# Shaping a minibinder for an aminoglycoside phosphotransferase

The target is a protein from Actinomycetes annotated as an aminoglycoside phosphotransferase. The sequence used here may cover just one domain.

Target sequence: MHPQLALALEPVLRDLRATGGPLPRVVPSDWPGDGGVAGAMLWHSDGSGSGISVVLDRPAAEQVAHVTDVVHDWVVEELWGTAPTNWPPCPGHPESHPLEVRRSGDAVEWVCPADGTAVRRVGDLG

The site includes a helix bearing Asp69, His72, Asp73, Val76 and Glu77, followed by a loop running from Trp80 through Thr85. Nearby are Glu100, on a strand, and the loop residues Ser96, His97, Pro113 and Ala114.

The binder has 64 residues and three helices, and initially cannot be placed on the target with confidence.

Starting design: MSERERIFRAAGRIILEESLAEGRAQGRIEDNVRWIFAMRLRRFARENGLDEYLDAVYALAFPR

Co-folded model of the target and the binder:
């Protein structure tokens, strides 16, 4: 796996491990086909999958925010049909929606999408 | 309305209809389904270079 992609993945994977969320099977892949982009596949338990990538040599917060957003979408789809989809749970709205990722400068945070309240930095759920 | 806006709104209608049907079959509360729809439409917009419509996603999920 390209090191920039691995570093960008680490905060959200740490959050999944800390909270017992489903972990994607991450398989490095040349699916983007572009030398300026590093890619992998995120495989679901049913054998379907989706691509994830980073644009190389971009600011770390941009890469982390993008990768977290993609992994978060993967998690919600993995849970859809079998379990509650509200990962990470929004403290104010635990049955309605999950937190979503938002970048604010160099900070990448889990925020409530209904009111914009920052709850925790991505990587710090545990 | 522009071609890009037409594509975005058509995708929104399709994704919403599918998400609501899936949610009903799974017994999920509609509010949860509409937030999941918003996430799906946001992903569609980013994947298709339609980022200028991201501000409209929540209005489509929760119309007045």
């Amino acid at each position: 796996m390209h090191p920039q992609l691995a570093l960008a993945l680490e905060p959200v994977l740490r959050d999944l491990r800390a909270t017992g969320g489903p972990l994607p099977r991450v398989v490095p892949s040349d699916w983007p086909g572009d030398g300026g982009v590093a890619g992998a596949m995120l495989w679901h338990s049913d054998g379907s999958g989706s691509g994830i990538s980073v644009v190389l040599d971009r600011p770390a917060a941009e890469q982390v925010a993008h990768v977290t957003d993609v992994v978060h979408d993967w998690v919600v789809e993995e849970l859809w049909g079998t379990a509650p989809t509200n990962w990470p749970p929004c403290p104010g709205h635990p049955e309605s929606h999950p937190l979503e990722v938002r970048r604010s400068g160099d900070a990448v945070e889990w925020v409530c999408p209904a009111d914009g309240t920052a709850v925790r930095r991505v990587g710090d759920l545990g | 309305m522009s071609e890009r806006e037409r594509i975005f709104r058509a995708a929104g209608r399709i994704i919403l209809e599918e998400s609501l049907a899936e949610g009903r079959a799974q017994g999920r509360i509609e509010d949860n389904v509409r937030w999941i729809f918003a996430m799906r439409l946001r992903r569609f917009a980013r994947e298709n270079g339609l980022d200028e419509y991201l501000d409209a996603v929540y209005a489509l999920a929760f119309p007045r």

The structures and binding effects described here may be plausible, but all are computed rather than measured. Each mutant is built from, and compared with, the best design so far: the incumbent.

## Helices 3 and 2

Does Y58R qualify as an improvement? It doesn't; predicted binding is about flat. Whether binder helix 3 carries tyrosine or arginine here, there is no reliable binding mode to interpret. The starting design stays.

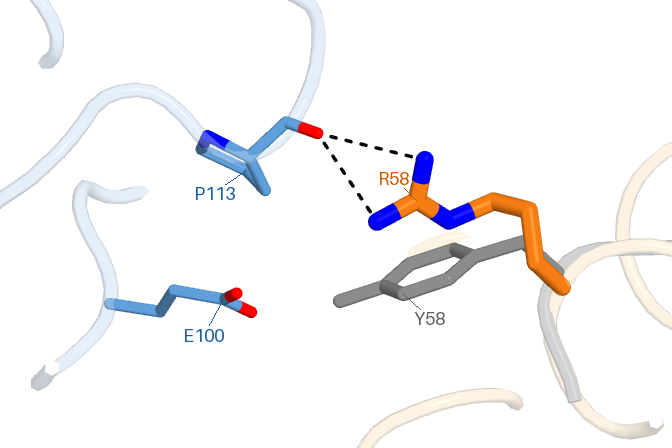
Y58R near target Glu100 and Pro113, with the old side chain gray, the new one orange and target residues blue. Here and below, any dashes link polar atoms that lie close in one sampled model; a bond that most other predictions lack is treated as absent in the text.

Would a colleague be right to think V33I binds more poorly? No, it is predicted to bind more strongly. The binder now takes up a defined position, with Ile33 on helix 2 grazing target Trp80. The extra carbon may improve packing, or isoleucine may suit the helix better, but so light a contact explains little. V33I is kept.

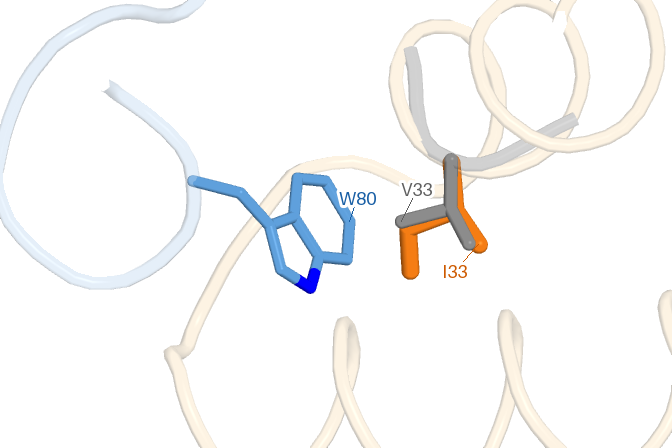
V33I beside target Trp80.

## The connecting loop and helix 2

Does R28D help or harm? It harms predicted binding badly. Arg28, in the binder loop before helix 2, lies against target Trp80 and hydrogen-bonds to the backbone of Ala83. With aspartate, no convincing complex emerges. A short, negative side chain probably can neither cover the indole ring nor replace that hydrogen bond.

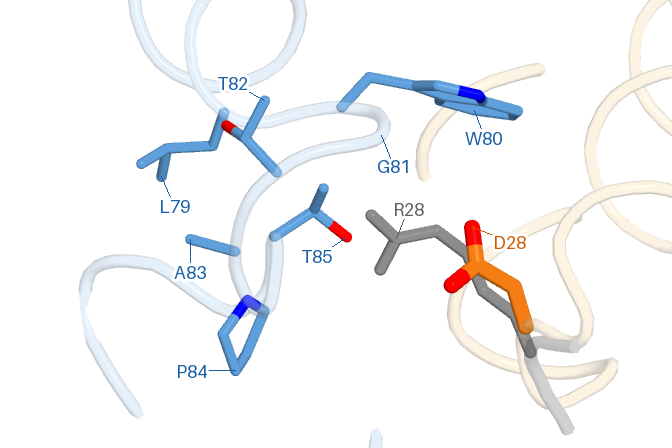
R28D beside the target stretch from Leu79 to Thr85.

Which way do R28G and R46I together shift affinity? Sharply downward in the prediction. Glycine removes the loop side chain that meets target Trp80 and Ala83, while isoleucine removes helix 2's salt bridges from Arg46 to target Asp69 and Asp73. The binder's placement becomes uncertain, and either change could contribute.

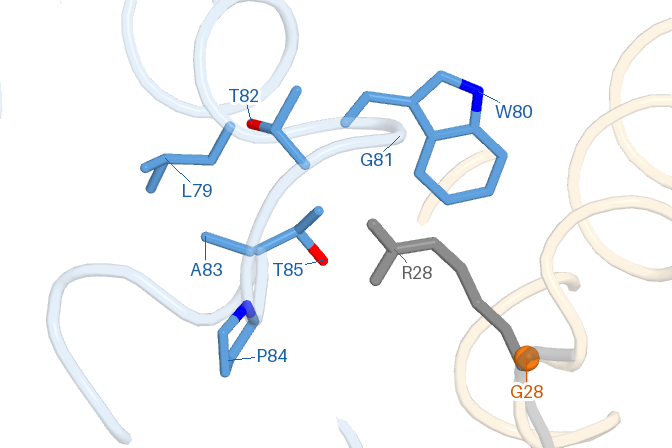
R28G, with the mutant laid onto the earlier design's pose, beside target Leu79 to Thr85.

Is I36M likely to hurt the interaction, or not? It is expected to hurt. Ile36 on binder helix 2 nestles against target Val76 and Trp80, whereas the methionine mutant has no dependable fit. Both residues are hydrophobic, so shape or methionine's greater flexibility may be responsible.

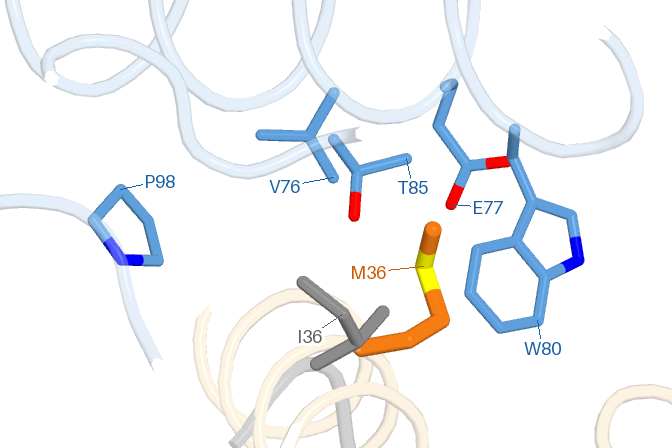
I36M among target Val76, Glu77 and Trp80.

After R43P, does the binder hold on more or less avidly? Far less avidly, as modelled. Binder Arg43 rests against target Asp73 and forms a salt bridge with Glu77. Proline removes the charge and probably distorts helix 2, since it cannot donate a backbone hydrogen bond. No clear binding mode remains.

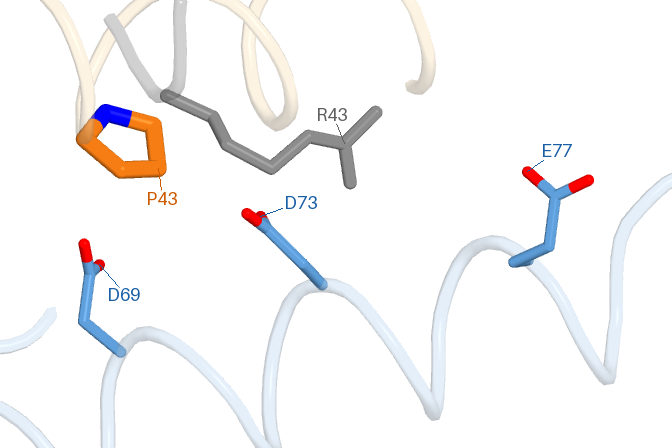
R43P opposite target Asp69, Asp73 and Glu77.

If only gains in binding count, does I36H make the cut? It does; predicted binding goes up. Where isoleucine touches target Val76 and Trp80, histidine keeps just Trp80, and binder Asn32 loses a hydrogen bond to target Asn86. These contacts don't explain the gain, though a flat, polar ring may suit a spot near both an indole and an acid. I36H joins V33I in the incumbent.

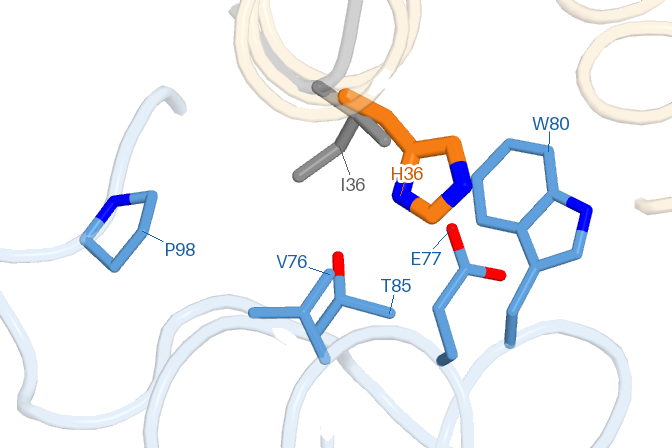
I36H among target Val76, Glu77 and Trp80.

Would a colleague be right to think W35Y with E47N binds more poorly? Yes, the prediction agrees. Both changes lie on binder helix 2. Tyr35 retains tryptophan's contact with target His97 and adds Pro113, while position 47 has no lasting target contact either way. Elsewhere, binder Arg42 loses its salt bridge to target Glu100. That may explain the decline, but neither change can be singled out.

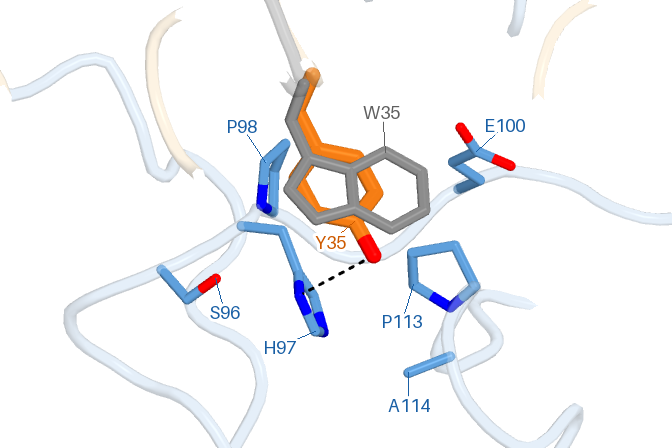
W35Y near target His97, Glu100 and Pro113.

Put plainly, does R40F help or harm? It does great harm to computed binding. Arg40 on binder helix 2 pairs with target Glu77, and with phenylalanine the binder no longer settles into place. An uncharged ring presumably leaves that carboxylate short of a partner.

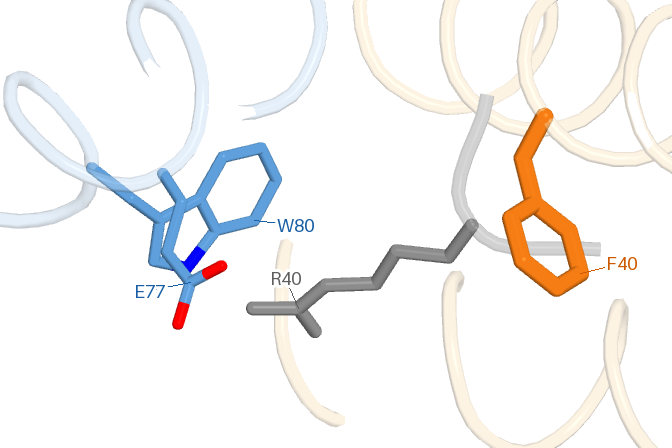
R40F beside target Glu77 and Trp80.

In which direction does N32R move affinity? Downward, with a large predicted drop. Asn32, early in binder helix 2, hydrogen-bonds to target Thr85 and the backbone of Ser96. The arginine mutant cannot be placed reliably, suggesting that this spot needs a compact polar group to bridge the two.

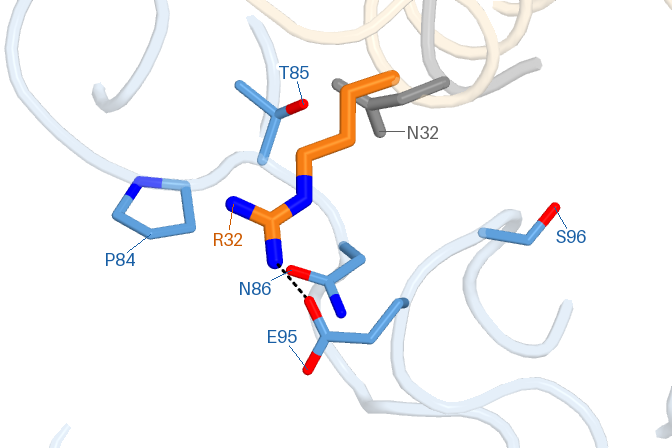
N32R among target Thr85, Asn86, Glu95 and Ser96.

Should we expect R46A to hurt, or not? It likely hurts, according to the prediction. Alanine erases this helix 2 position's salt bridges to target Asp69 and Asp73. The binder stays docked but adjusts: its Arg28 gains packing and a hydrogen bond with target Thr85, its Asn32 loses the bond to that threonine, and its Asp31 meets target Ser96. The new contacts apparently cannot repay the lost charge pairs.

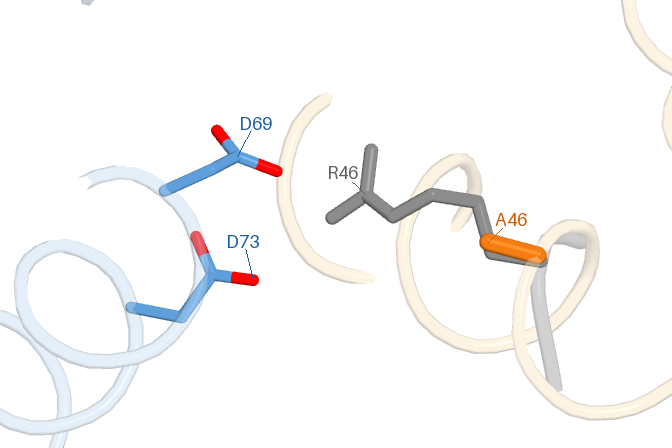
R46A opposite target Asp69 and Asp73.

## Around target Trp80 and His97

Does S19D make binding more or less avid? Much less avid, the prediction suggests. Ser19 on binder helix 1 just brushes target Trp80, and aspartate leaves the complex ill-defined. A carboxylate may be costly to shield from water beside that ring.

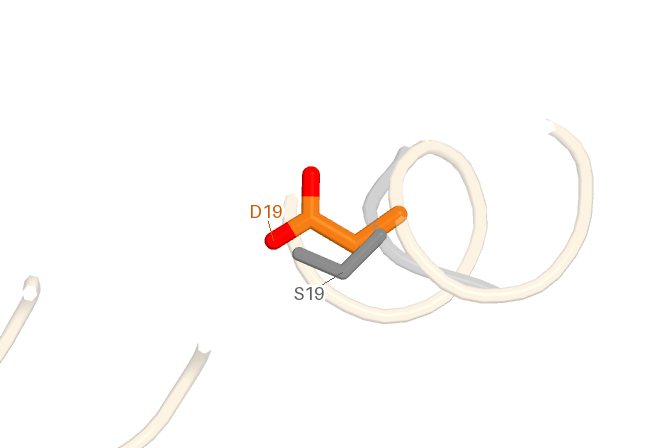
S19D, with the mutant laid onto the earlier design's pose and no target residue close enough to draw.

Does W35A earn a place in the design? It doesn't; predicted binding falls steeply. Trp35 on binder helix 2 leans on target His97, and with alanine there is no trustworthy docked arrangement. A methyl group is probably too small to fill the space.

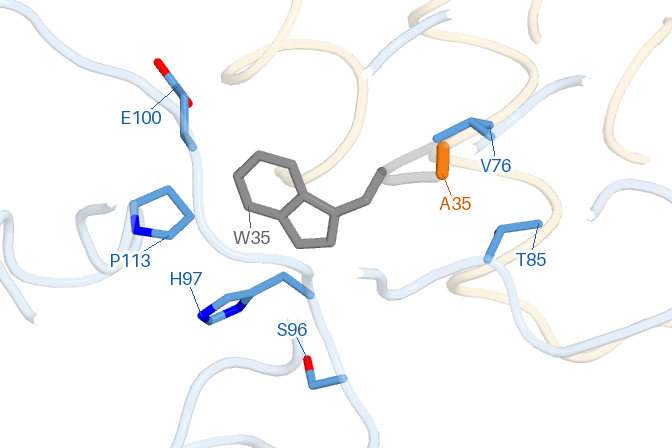
W35A near target Ser96, His97 and Pro113.

Is it true that Q26L with H36L binds more poorly than the incumbent? Yes, far more poorly in the prediction. Gln26 on binder helix 1 contacts target Trp80 and Gly81 and hydrogen-bonds to the Gly81 backbone, while His36 on helix 2 also touches Trp80. With two leucines, the binder's position is unresolved. Leucine offers neither a ring nor side-chain hydrogen bonds, but the two effects cannot be separated.

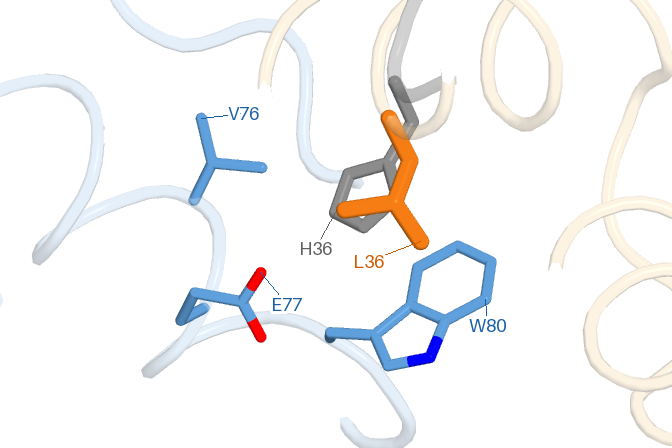
H36L among target Val76, Glu77 and Trp80.

Is S19T a help or a harm? A great help to predicted binding. Threonine turns serine's glancing touch on target Trp80 into real packing. Binder Ile33 also closes on that ring, and binder Trp35 gains a hydrogen bond to target Ser96 and contact with Ala114, although binder Met39 leaves target Asp73. One added methyl group, without aspartate's charge, seems to seat the wider interface better. S19T is carried forward.

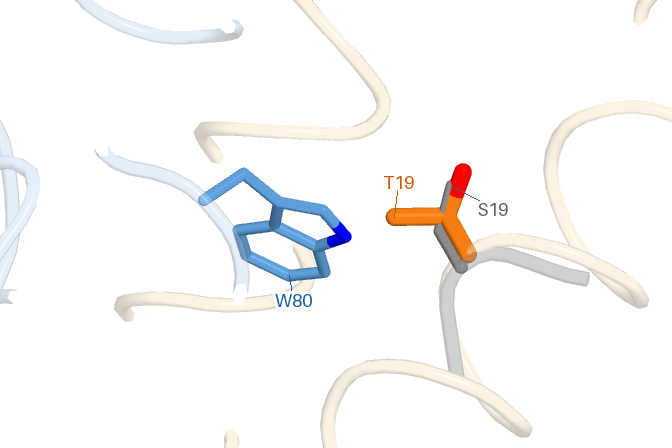
S19T beside target Trp80.

Where do W35Y and M39K together send affinity? Upward, as computed. On binder helix 2, Met39 touches only target Val76. Lysine preserves that contact, forms salt bridges with Asp69 and Asp73, hydrogen-bonds to His72, and lies against His72 and Asp73. Binder Tyr35 still meets target His97 and Pro113, but gives up Ala114 and tryptophan's hydrogen bonds to Ser96 and His97. Binder Asn32 adds a backbone-to-backbone bond with target Ser96. Lysine's greasy stem and charged tip offer a plausible explanation, though neither change is tested alone. Both are kept.

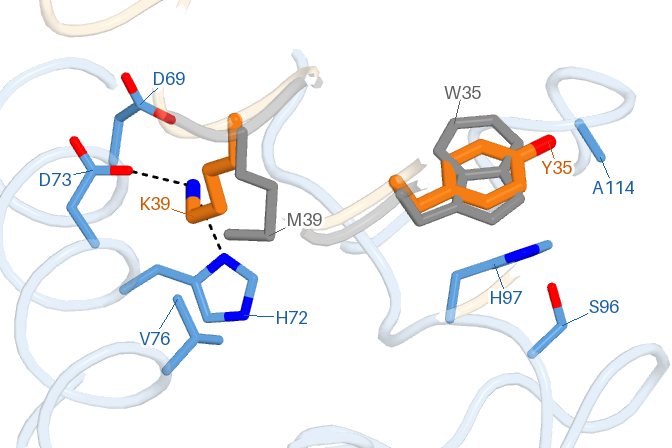
W35Y and M39K with target Asp69, His72, Asp73, Val76 and His97.

## The whole interface

The best design carries S19T, V33I, W35Y, I36H and M39K. It has a confidently modelled interface and is predicted to bind far better than the start.

Final design: MSERERIFRAAGRIILEETLAEGRAQGRIEDNIRYHFAKRLRRFARENGLDEYLDAVYALAFPR

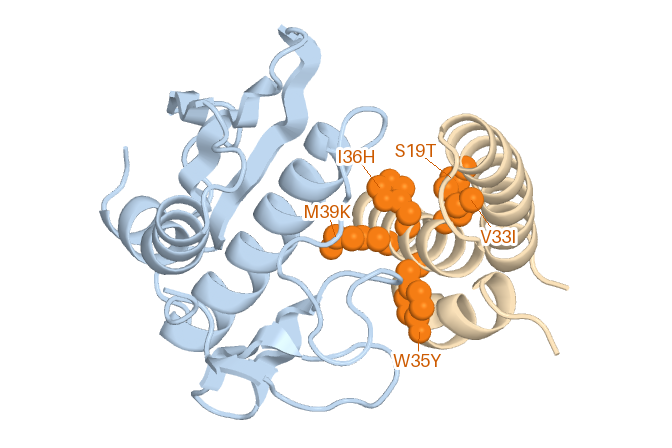
The final complex, with the target pale blue, the binder pale orange and side chains that differ from the start as orange spheres.

The predictions favor a binder that surrounds target Trp80. Here that means a small, uncharged Thr19, a hydrophobic Ile33 and the polar ring of His36, which in the final complex also touches target Val76 and hydrogen-bonds to Glu77. Binder Glu22, Gln26 and Arg28 complete the enclosure with both packing and hydrogen bonds.

They also favor positive charge along binder helix 2: Lys39 facing target Asp69 and Asp73, Arg40 and Arg43 facing Glu77, Arg42 facing Glu100, and Arg46 facing Asp69. Binder position 32 is best served by a compact hydrogen-bonding residue such as asparagine, and position 35 by an aromatic ring against target His97.

On the binder, the predictions argue against aspartate at 19 or 28, arginine at 32, alanine at 35, methionine at 36, proline at 43, and stripping away the arginines that face the target's acids.